Client: The target is the bacterial large ribosomal subunit protein uL24, with this sequence: MASKNKIVGPKKKTPRKRRVPIIKRGDTVIVTSGKEKGNTGKVLSVNWKQERVVVEGLNMVTKHTKPNPQSQQGGITRLEAPIHYSNIQIYNPTLGRGVRVRLQRTAEGVRQRVCVKTSEVLG

The starting minibinder is: SDKKLAKIAFKNIEKNIKKGKNFSPVFTILQYILEKFYKKFGNKKMLKYYYIAKKLFYLRKEMSKKELSKIAEKLKKESFKLIMKAIEKNQ

In silico complex, binder last:
């Protein structure tokens, strides 16, 4: 299937430029803007449709959980709220800064992430 | 080279400690560099310091900047010495 359900109005696939995710679960990232600016952390999950990621220990919020048969109270939980891709970069601990990456194919067809400015393979 | 990599990483750690504002990168870089050289040399003390850095990363929000600076500086110095000694011993 092309990428999404039929929709009335302007037909435009979700703007997932270079749809292969640049940011993956387990990556170390740095927040580049907002109140978490300068903080680093490990990516817990990626929502590529909404262009958001959850980063361990960052952007903590309180969430209301509805009651269910096993928990009459429901609850209040704390969890990492998603952060938009535009506010994060992959963090290179050796360089001590965020870096931009692109995908590059090896001769075997395996995709690698490389630093845009230096063409260094990031893994 | 391993020596160059270590020196650059610890320079970045020191830079962030001196700023004294955000210790997230301090413990993140420490975890990275200690794990990398532990995997290469198998030194159990590197693994010990890795877990200390990991614990401090999670505790950093509950500690004062002064406490963090003291502990981070000590861990930085000990980790750097350990890594550089291991590199020179194996070269």

Consultant: All structures and binding effects here are computational predictions, not experimental measurements.

Client: What does N12T+S24I do to the binder?

Consultant: Binder Asn12 hydrogen-bonds to the backbone of target Thr94, while binder Ser24 lies against target Asn39 and hydrogen-bonds with target Thr40. The pair is predicted to be deleterious. No reliable bound arrangement emerges, possibly because isoleucine replaces a bonding hydroxyl with branched bulk, though either mutation could be responsible.

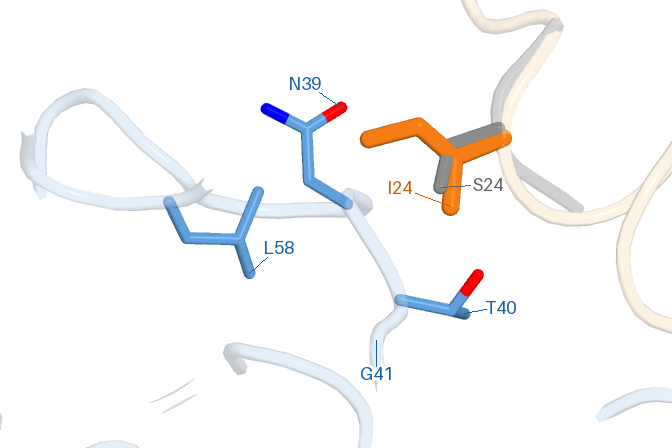
S24I is overlaid on the earlier design's pose near target Asn39, Thr40, Gly41 and Leu58, with the old side chain gray, the new one orange and target residues blue. These views use one predicted model apiece and draw its polar contacts as dashes; the text follows the consensus of the predictions, so the two can differ.

Client: And S24F+I29V?

Consultant: This again changes Ser24, along with binder Ile29, which rests on target Tyr91 and Pro93. Predicted binding is weaker, and the binder's placement is uncertain. A phenyl ring may not fit beside target Thr40, and valine offers less nonpolar surface than isoleucine.

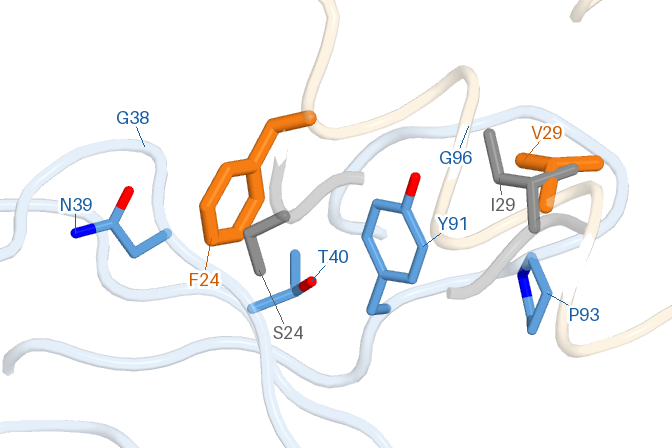
S24F+I29V is shown near target Asn39, Thr40, Tyr91 and Pro93.

Client: What about I29N+F57Q?

Consultant: Besides Ile29 on that tyrosine and proline, this replaces binder Phe57, which only grazes target Thr40. The mutant outperforms the start by a wide margin in silico and becomes the best design so far. Asn29 keeps both contacts and adds a hydrogen bond to target Tyr91, although binder Ile8 leaves target Thr94. Gln57 still only grazes. The new bond could help, as could a polar side chain at 57.

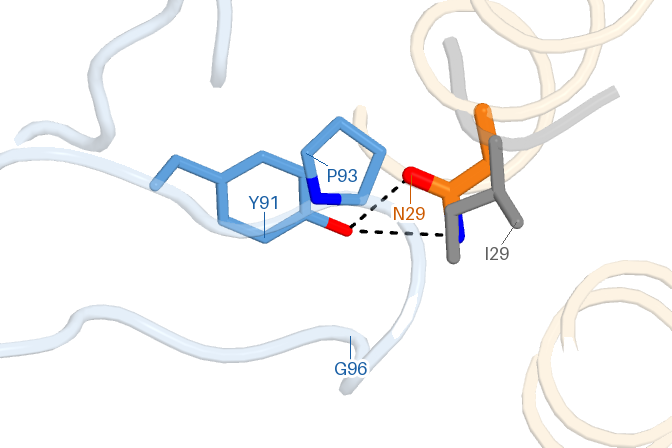
I29N is shown with target Tyr91, Pro93 and Gly96.

Client: From there, N29I+A86Y?

Consultant: Binder Asn29 holds that hydrogen bond to target Tyr91, and binder Ala86 has no lasting contact with the target. The combination is expected to enhance affinity, so it is carried forward. Ile29 again covers target Tyr91 and Pro93, while Tyr86 stays off the interface. Binder Ile8 returns to target Thr94, and binder Asn12 and Lys61 gain hydrogen bonds to the backbones of target Pro93 and Gly57, respectively. The Asn29 bond thus seems dispensable, suggesting that Gln57 contributed to the previous gain.

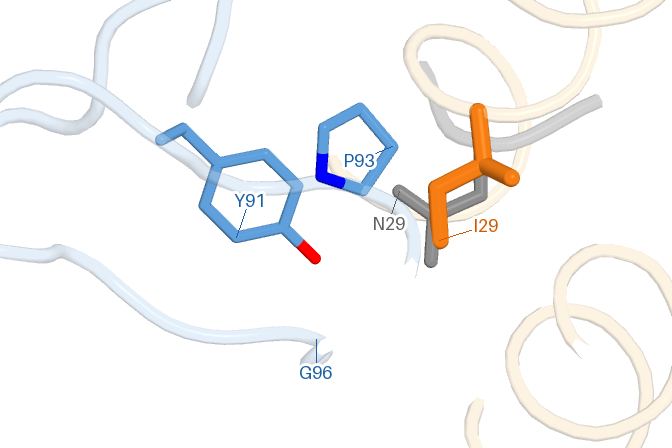
N29I is shown with target Tyr91, Pro93 and Gly96.

Client: How does S24A+Q31S fare?

Consultant: Binder Ser24 bonds to both the backbone and side chain of target Thr40, and binder Gln31 hydrogen-bonds to target Glu56. Predicted binding is much weaker. Ala24 still touches target Asn39, but only its backbone bonds to Thr40, and Ser31 no longer reaches the target. Binder Gln57 gains a bond to the Thr40 backbone, which apparently cannot offset the losses.

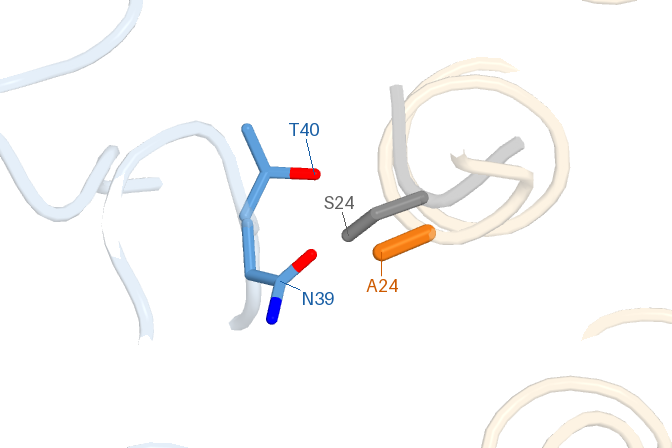
S24A is shown with target Asn39 and Thr40.

Client: And S24N+K61L?

Consultant: Alongside Ser24, this changes binder Lys61, which forms a salt bridge with target Glu36 and bonds to the backbone of target Gly57. It is predicted to impair binding severely. Asn24 still hydrogen-bonds to target Thr40, but binder Asn22 loses its bond to the backbone of target Gly38, and Leu61 merely brushes target Met60. The larger asparagine may displace the neighboring loop, and leucine cannot replace either lysine interaction.

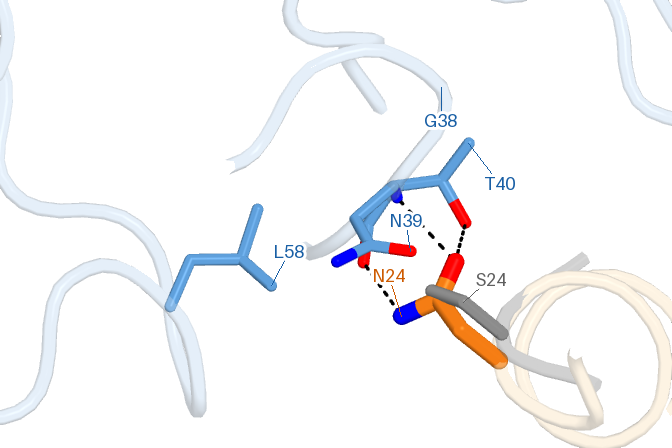
S24N is shown with target Gly38, Asn39, Thr40 and Leu58.

Client: What happens with Y51D+K54R?

Consultant: Binder Tyr51 makes no consistent target contact, while binder Lys54 lies against target Glu56 and forms a salt bridge with it. The pair is predicted to be beneficial and becomes the best design so far. Asp51 stays clear of the target. Arg54 rests against Glu56 without the salt bridge, and binder Lys61 loses its bond to target Gly57, so the contacts do not explain the gain.

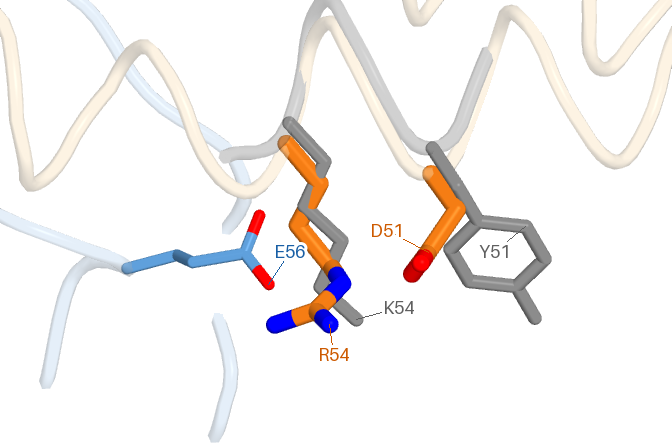
Y51D+K54R is shown with target Glu56.

Client: How about T28I+Q57Y?

Consultant: Binder Thr28 sits against target Thr40, bonding to its side chain and backbone, and binder Gln57 lightly touches target Thr40 and Gly57. This mutant underperforms badly in silico, with no trustworthy docking. Isoleucine lacks threonine's hydroxyl, and tyrosine adds bulk nearby, so either could disrupt the polar contacts around Thr40.

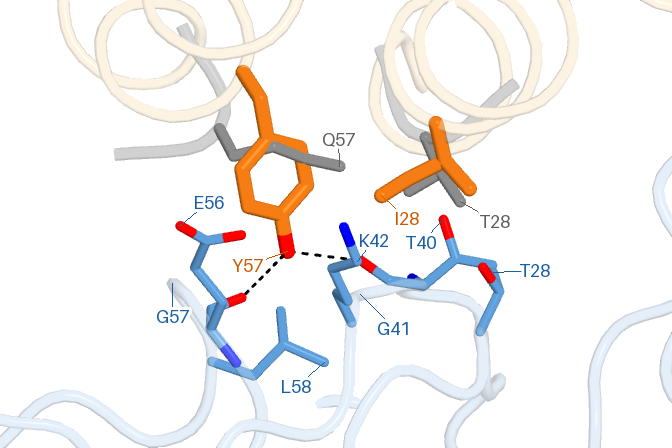
T28I+Q57Y is shown near target Thr40, Gly41, Lys42, Glu56 and Gly57.

Client: And I8Y+S24L?

Consultant: Binder Ile8 leans on target Thr94, and binder Ser24 lies against target Asn39 and Thr40. The mutations are expected to reduce affinity sharply, and the model settles on no dependable complex. Leucine probably crowds the serine site while removing its side-chain hydrogen bonds, though Tyr8 may contribute.

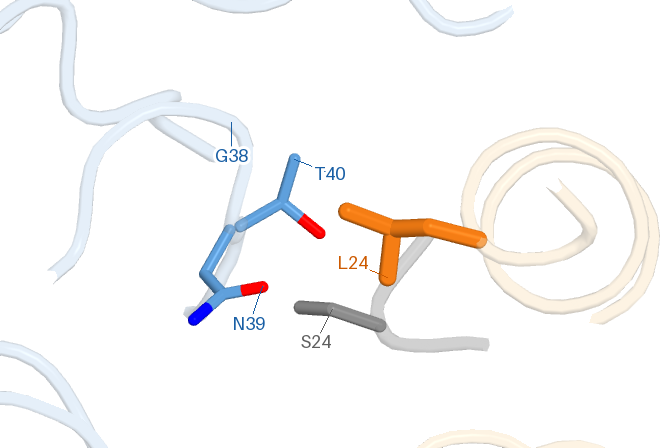
S24L is shown near target Gly38, Asn39 and Thr40.

Client: What does R54D+Q57K do?

Consultant: Binder Arg54 rests against target Glu56, and binder Gln57 skims target Thr40 and Gly57. The pair is predicted to be strongly deleterious. Lys57 forms a salt bridge with Glu56, but Asp54 puts a negative charge beside that same glutamate. Binder Gln31, Tyr50 and Tyr58 lose their contacts with target Glu56, Lys42 and Glu80, respectively. Repulsion plausibly outweighs the new bridge.

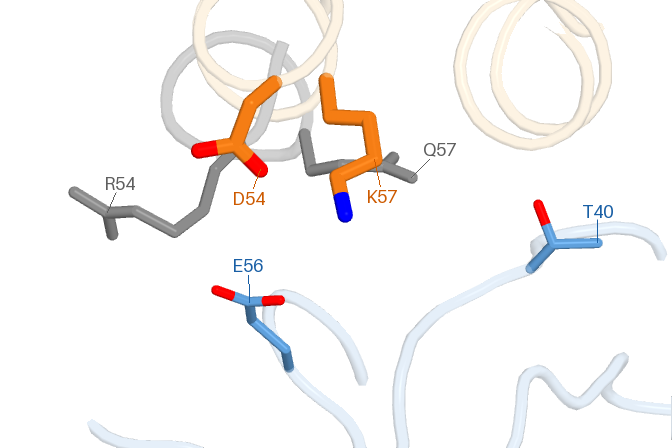
R54D+Q57K is shown with target Thr40 and Glu56.

Client: What about N12R+E14K?

Consultant: Binder Asn12 bonds to the backbones of target Pro93 and Thr94, while binder Glu14 does not engage the target. The result is predicted to be neutral, so neither mutation is kept. Arg12 bonds to the backbones of target Thr94 and Leu95 and stretches along to Gly96, while Lys14 stays unengaged. Binder Thr28 replaces Ile29 against target Tyr91, and binder Lys61 regains target Gly57. The target loop seems to accept either hydrogen-bond donor at binder position 12.

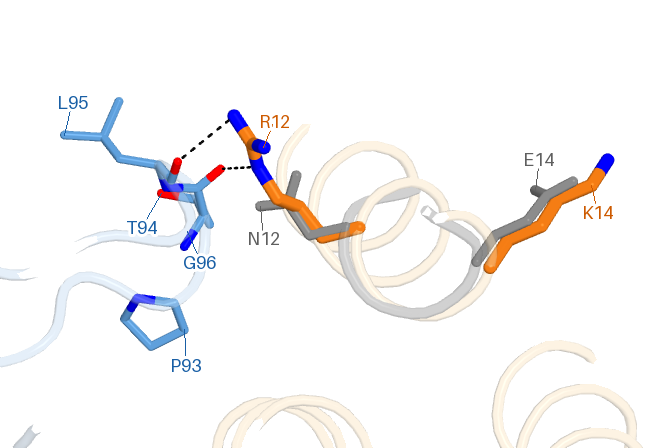
N12R+E14K is shown with target Pro93, Thr94, Leu95 and Gly96.

Client: And L5Q+E35V?

Consultant: Binder Leu5 has only a glancing contact with target Thr94, and binder Glu35 forms a salt bridge with target Lys42. This mutant underperforms in silico. Gln5 settles against Thr94, but Val35 loses touch with the target. Binder Arg54 and Gln57 gain polar contacts, while binder Ile29 and Gln31 let go of target Tyr91 and Glu56. Losing the Lys42 charge pair is a plausible cause.

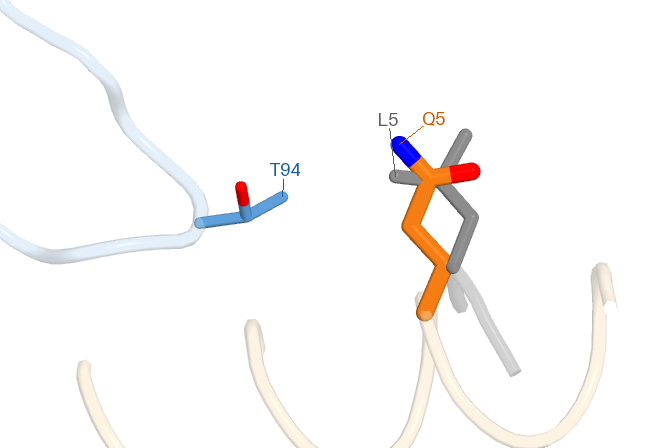
L5Q is shown with target Thr94.

Client: How does Q31M+R54D compare?

Consultant: Both binder residues meet target Glu56, Gln31 through a hydrogen bond and Arg54 by lying against it. Predicted binding is far weaker. Met31 hardly reaches the glutamate, and Asp54 again brings a like charge close. Both Asp54 mutants suffer heavily, which supports repulsion as a reason, although each carries a second mutation.

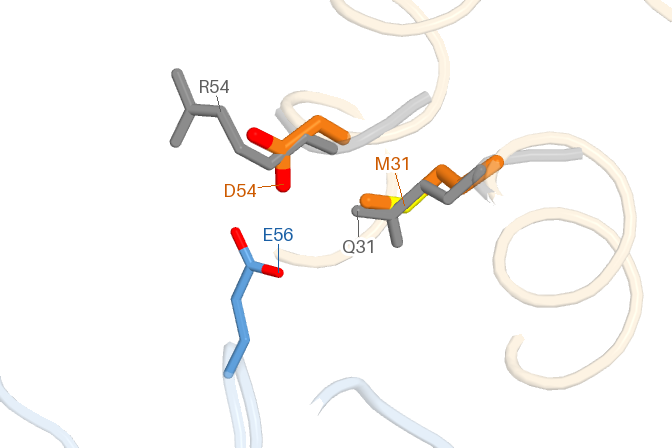
Q31M+R54D is shown with target Glu56.

Client: What about P25G+I29M?

Consultant: Binder Pro25 lightly contacts target Gly38, Thr40 and Tyr91, and binder Ile29 covers target Tyr91 and Pro93. The pair is predicted to impair binding greatly. Gly25 only skims Thr40, and Met29 keeps just Pro93. Binder Asn22 loses its bonds to target Gly38 and Asn39, and binder Asn12 loses its bond to Pro93. Glycine's flexibility may loosen the start of the second helix, and methionine may fit less snugly.

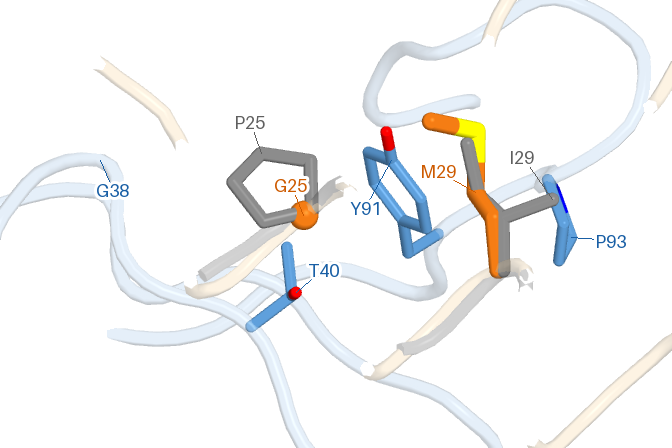
P25G+I29M is shown with target Gly38, Thr40, Tyr91 and Pro93.

Client: And Y32W+Y58Q?

Consultant: Binder Tyr32 rests on target Pro93. Binder Tyr58 spans target Glu56, Gly57, Met60 and Glu80, hydrogen-bonding to the last. These mutations are expected to reduce affinity. Trp32 extends to target Thr94, but Gln58 retains only a faint touch on Glu56. Binder Arg54 and Gln57 gain polar contacts, while binder Gln31 loses its own. The tryptophan probably cannot make up for the broad surface that Tyr58 covers.

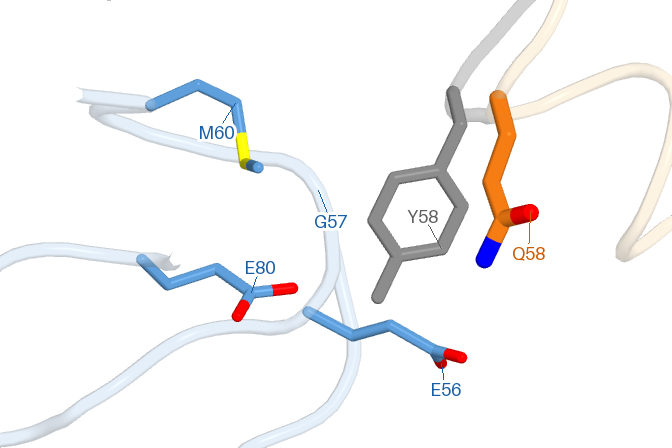
Y58Q is shown with target Glu56, Gly57, Met60 and Glu80.

Client: What happens with N12Y+S24Y?

Consultant: Binder Asn12 bonds to the backbone of the target's Pro93–Thr94 loop, and binder Ser24 to target Thr40. In silico, the mutant underperforms by a large margin, and no convincing binding mode appears. Tyrosine has a hydroxyl, but its ring probably holds it too far out to mimic serine. Tyr12 may add to the damage.

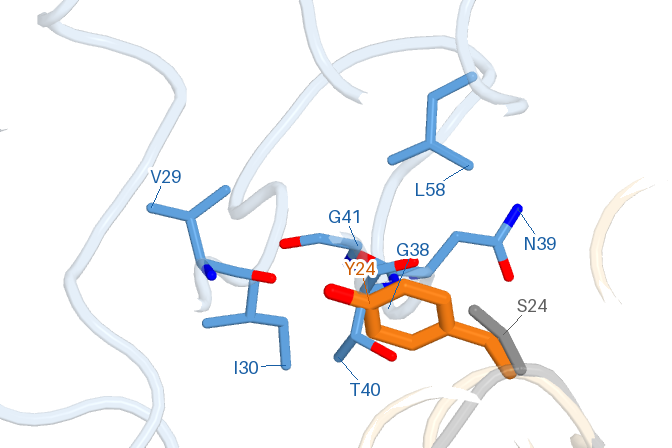
S24Y is overlaid on the earlier design's pose near target Gly38, Asn39, Thr40 and Gly41.

Client: And Q31R+Y58N?

Consultant: Binder Gln31 hydrogen-bonds to target Glu56, and binder Tyr58 covers the patch from that glutamate to target Met60 and Glu80. The combination is predicted to be highly deleterious. Arg31 forms a salt bridge with Glu56, but Asn58 falls out of contact. Binder Leu5 and Gln57 gain contacts, while binder Thr28 loses its bond to the backbone of target Thr40. As with glutamine, a smaller amide at 58 seems unable to replace the ring.

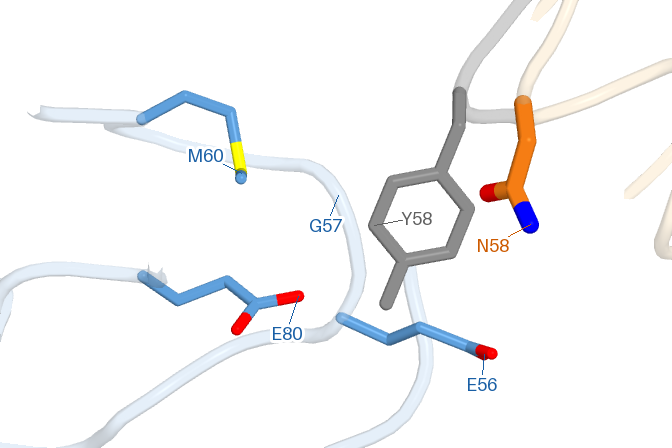
Y58N is shown with target Glu56, Gly57, Met60 and Glu80.

Client: Which design is best overall?

Consultant: The one carrying Y51D+K54R+F57Q+A86Y, with Ile29 restored. Its predicted binding is far stronger than the start's, and its interface is modelled with confidence. Its sequence is: SDKKLAKIAFKNIEKNIKKGKNFSPVFTILQYILEKFYKKFGNKKMLKYYDIARKLQYLRKEMSKKELSKIAEKLKKESFKLIMKYIEKNQ

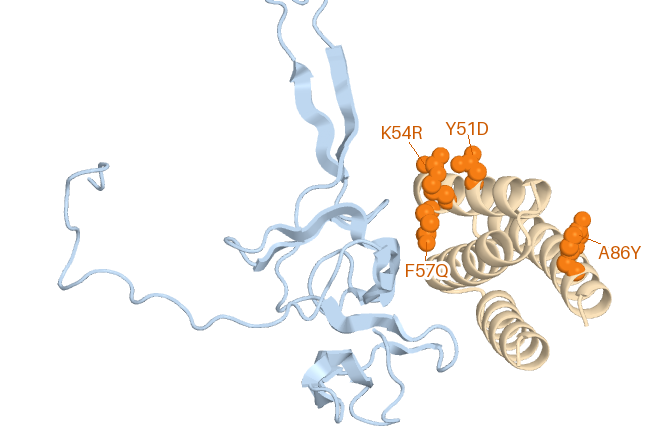
The final complex shows the target in pale blue and the binder in pale orange, with side chains that differ from the start as orange spheres.

Client: What does this target want from a binder?

Consultant: Since mutations come in pairs, individual roles are inferences. The predictions favor small hydroxyl side chains, binder Ser24 and Thr28, against target Thr40, supported by binder Asn22 and Pro25. Every mutant replacing Ser24 has weaker predicted binding, whether the substitute is smaller, polar or bulky.

At the target's Tyr91–Thr94 stretch, they favor nonpolar contact from binder Ile8, Ile29 and Tyr32, though asparagine is tolerated at 29, plus a hydrogen-bond donor such as asparagine or arginine at 12. Around target Glu56, they favor binder Gln31, a long basic residue at 54, glutamine at 57 and a broad Tyr58 reaching target Met60 and Glu80. Binder Glu35 and Tyr50 meet target Lys42, and binder Lys61 pairs with target Glu36.

The changes to avoid in the binder are bulk at 24, losing the hydroxyl at 24 or 28, an acid at 54, a smaller side chain at 58, and nonpolar replacements for the charges at 35 and 61.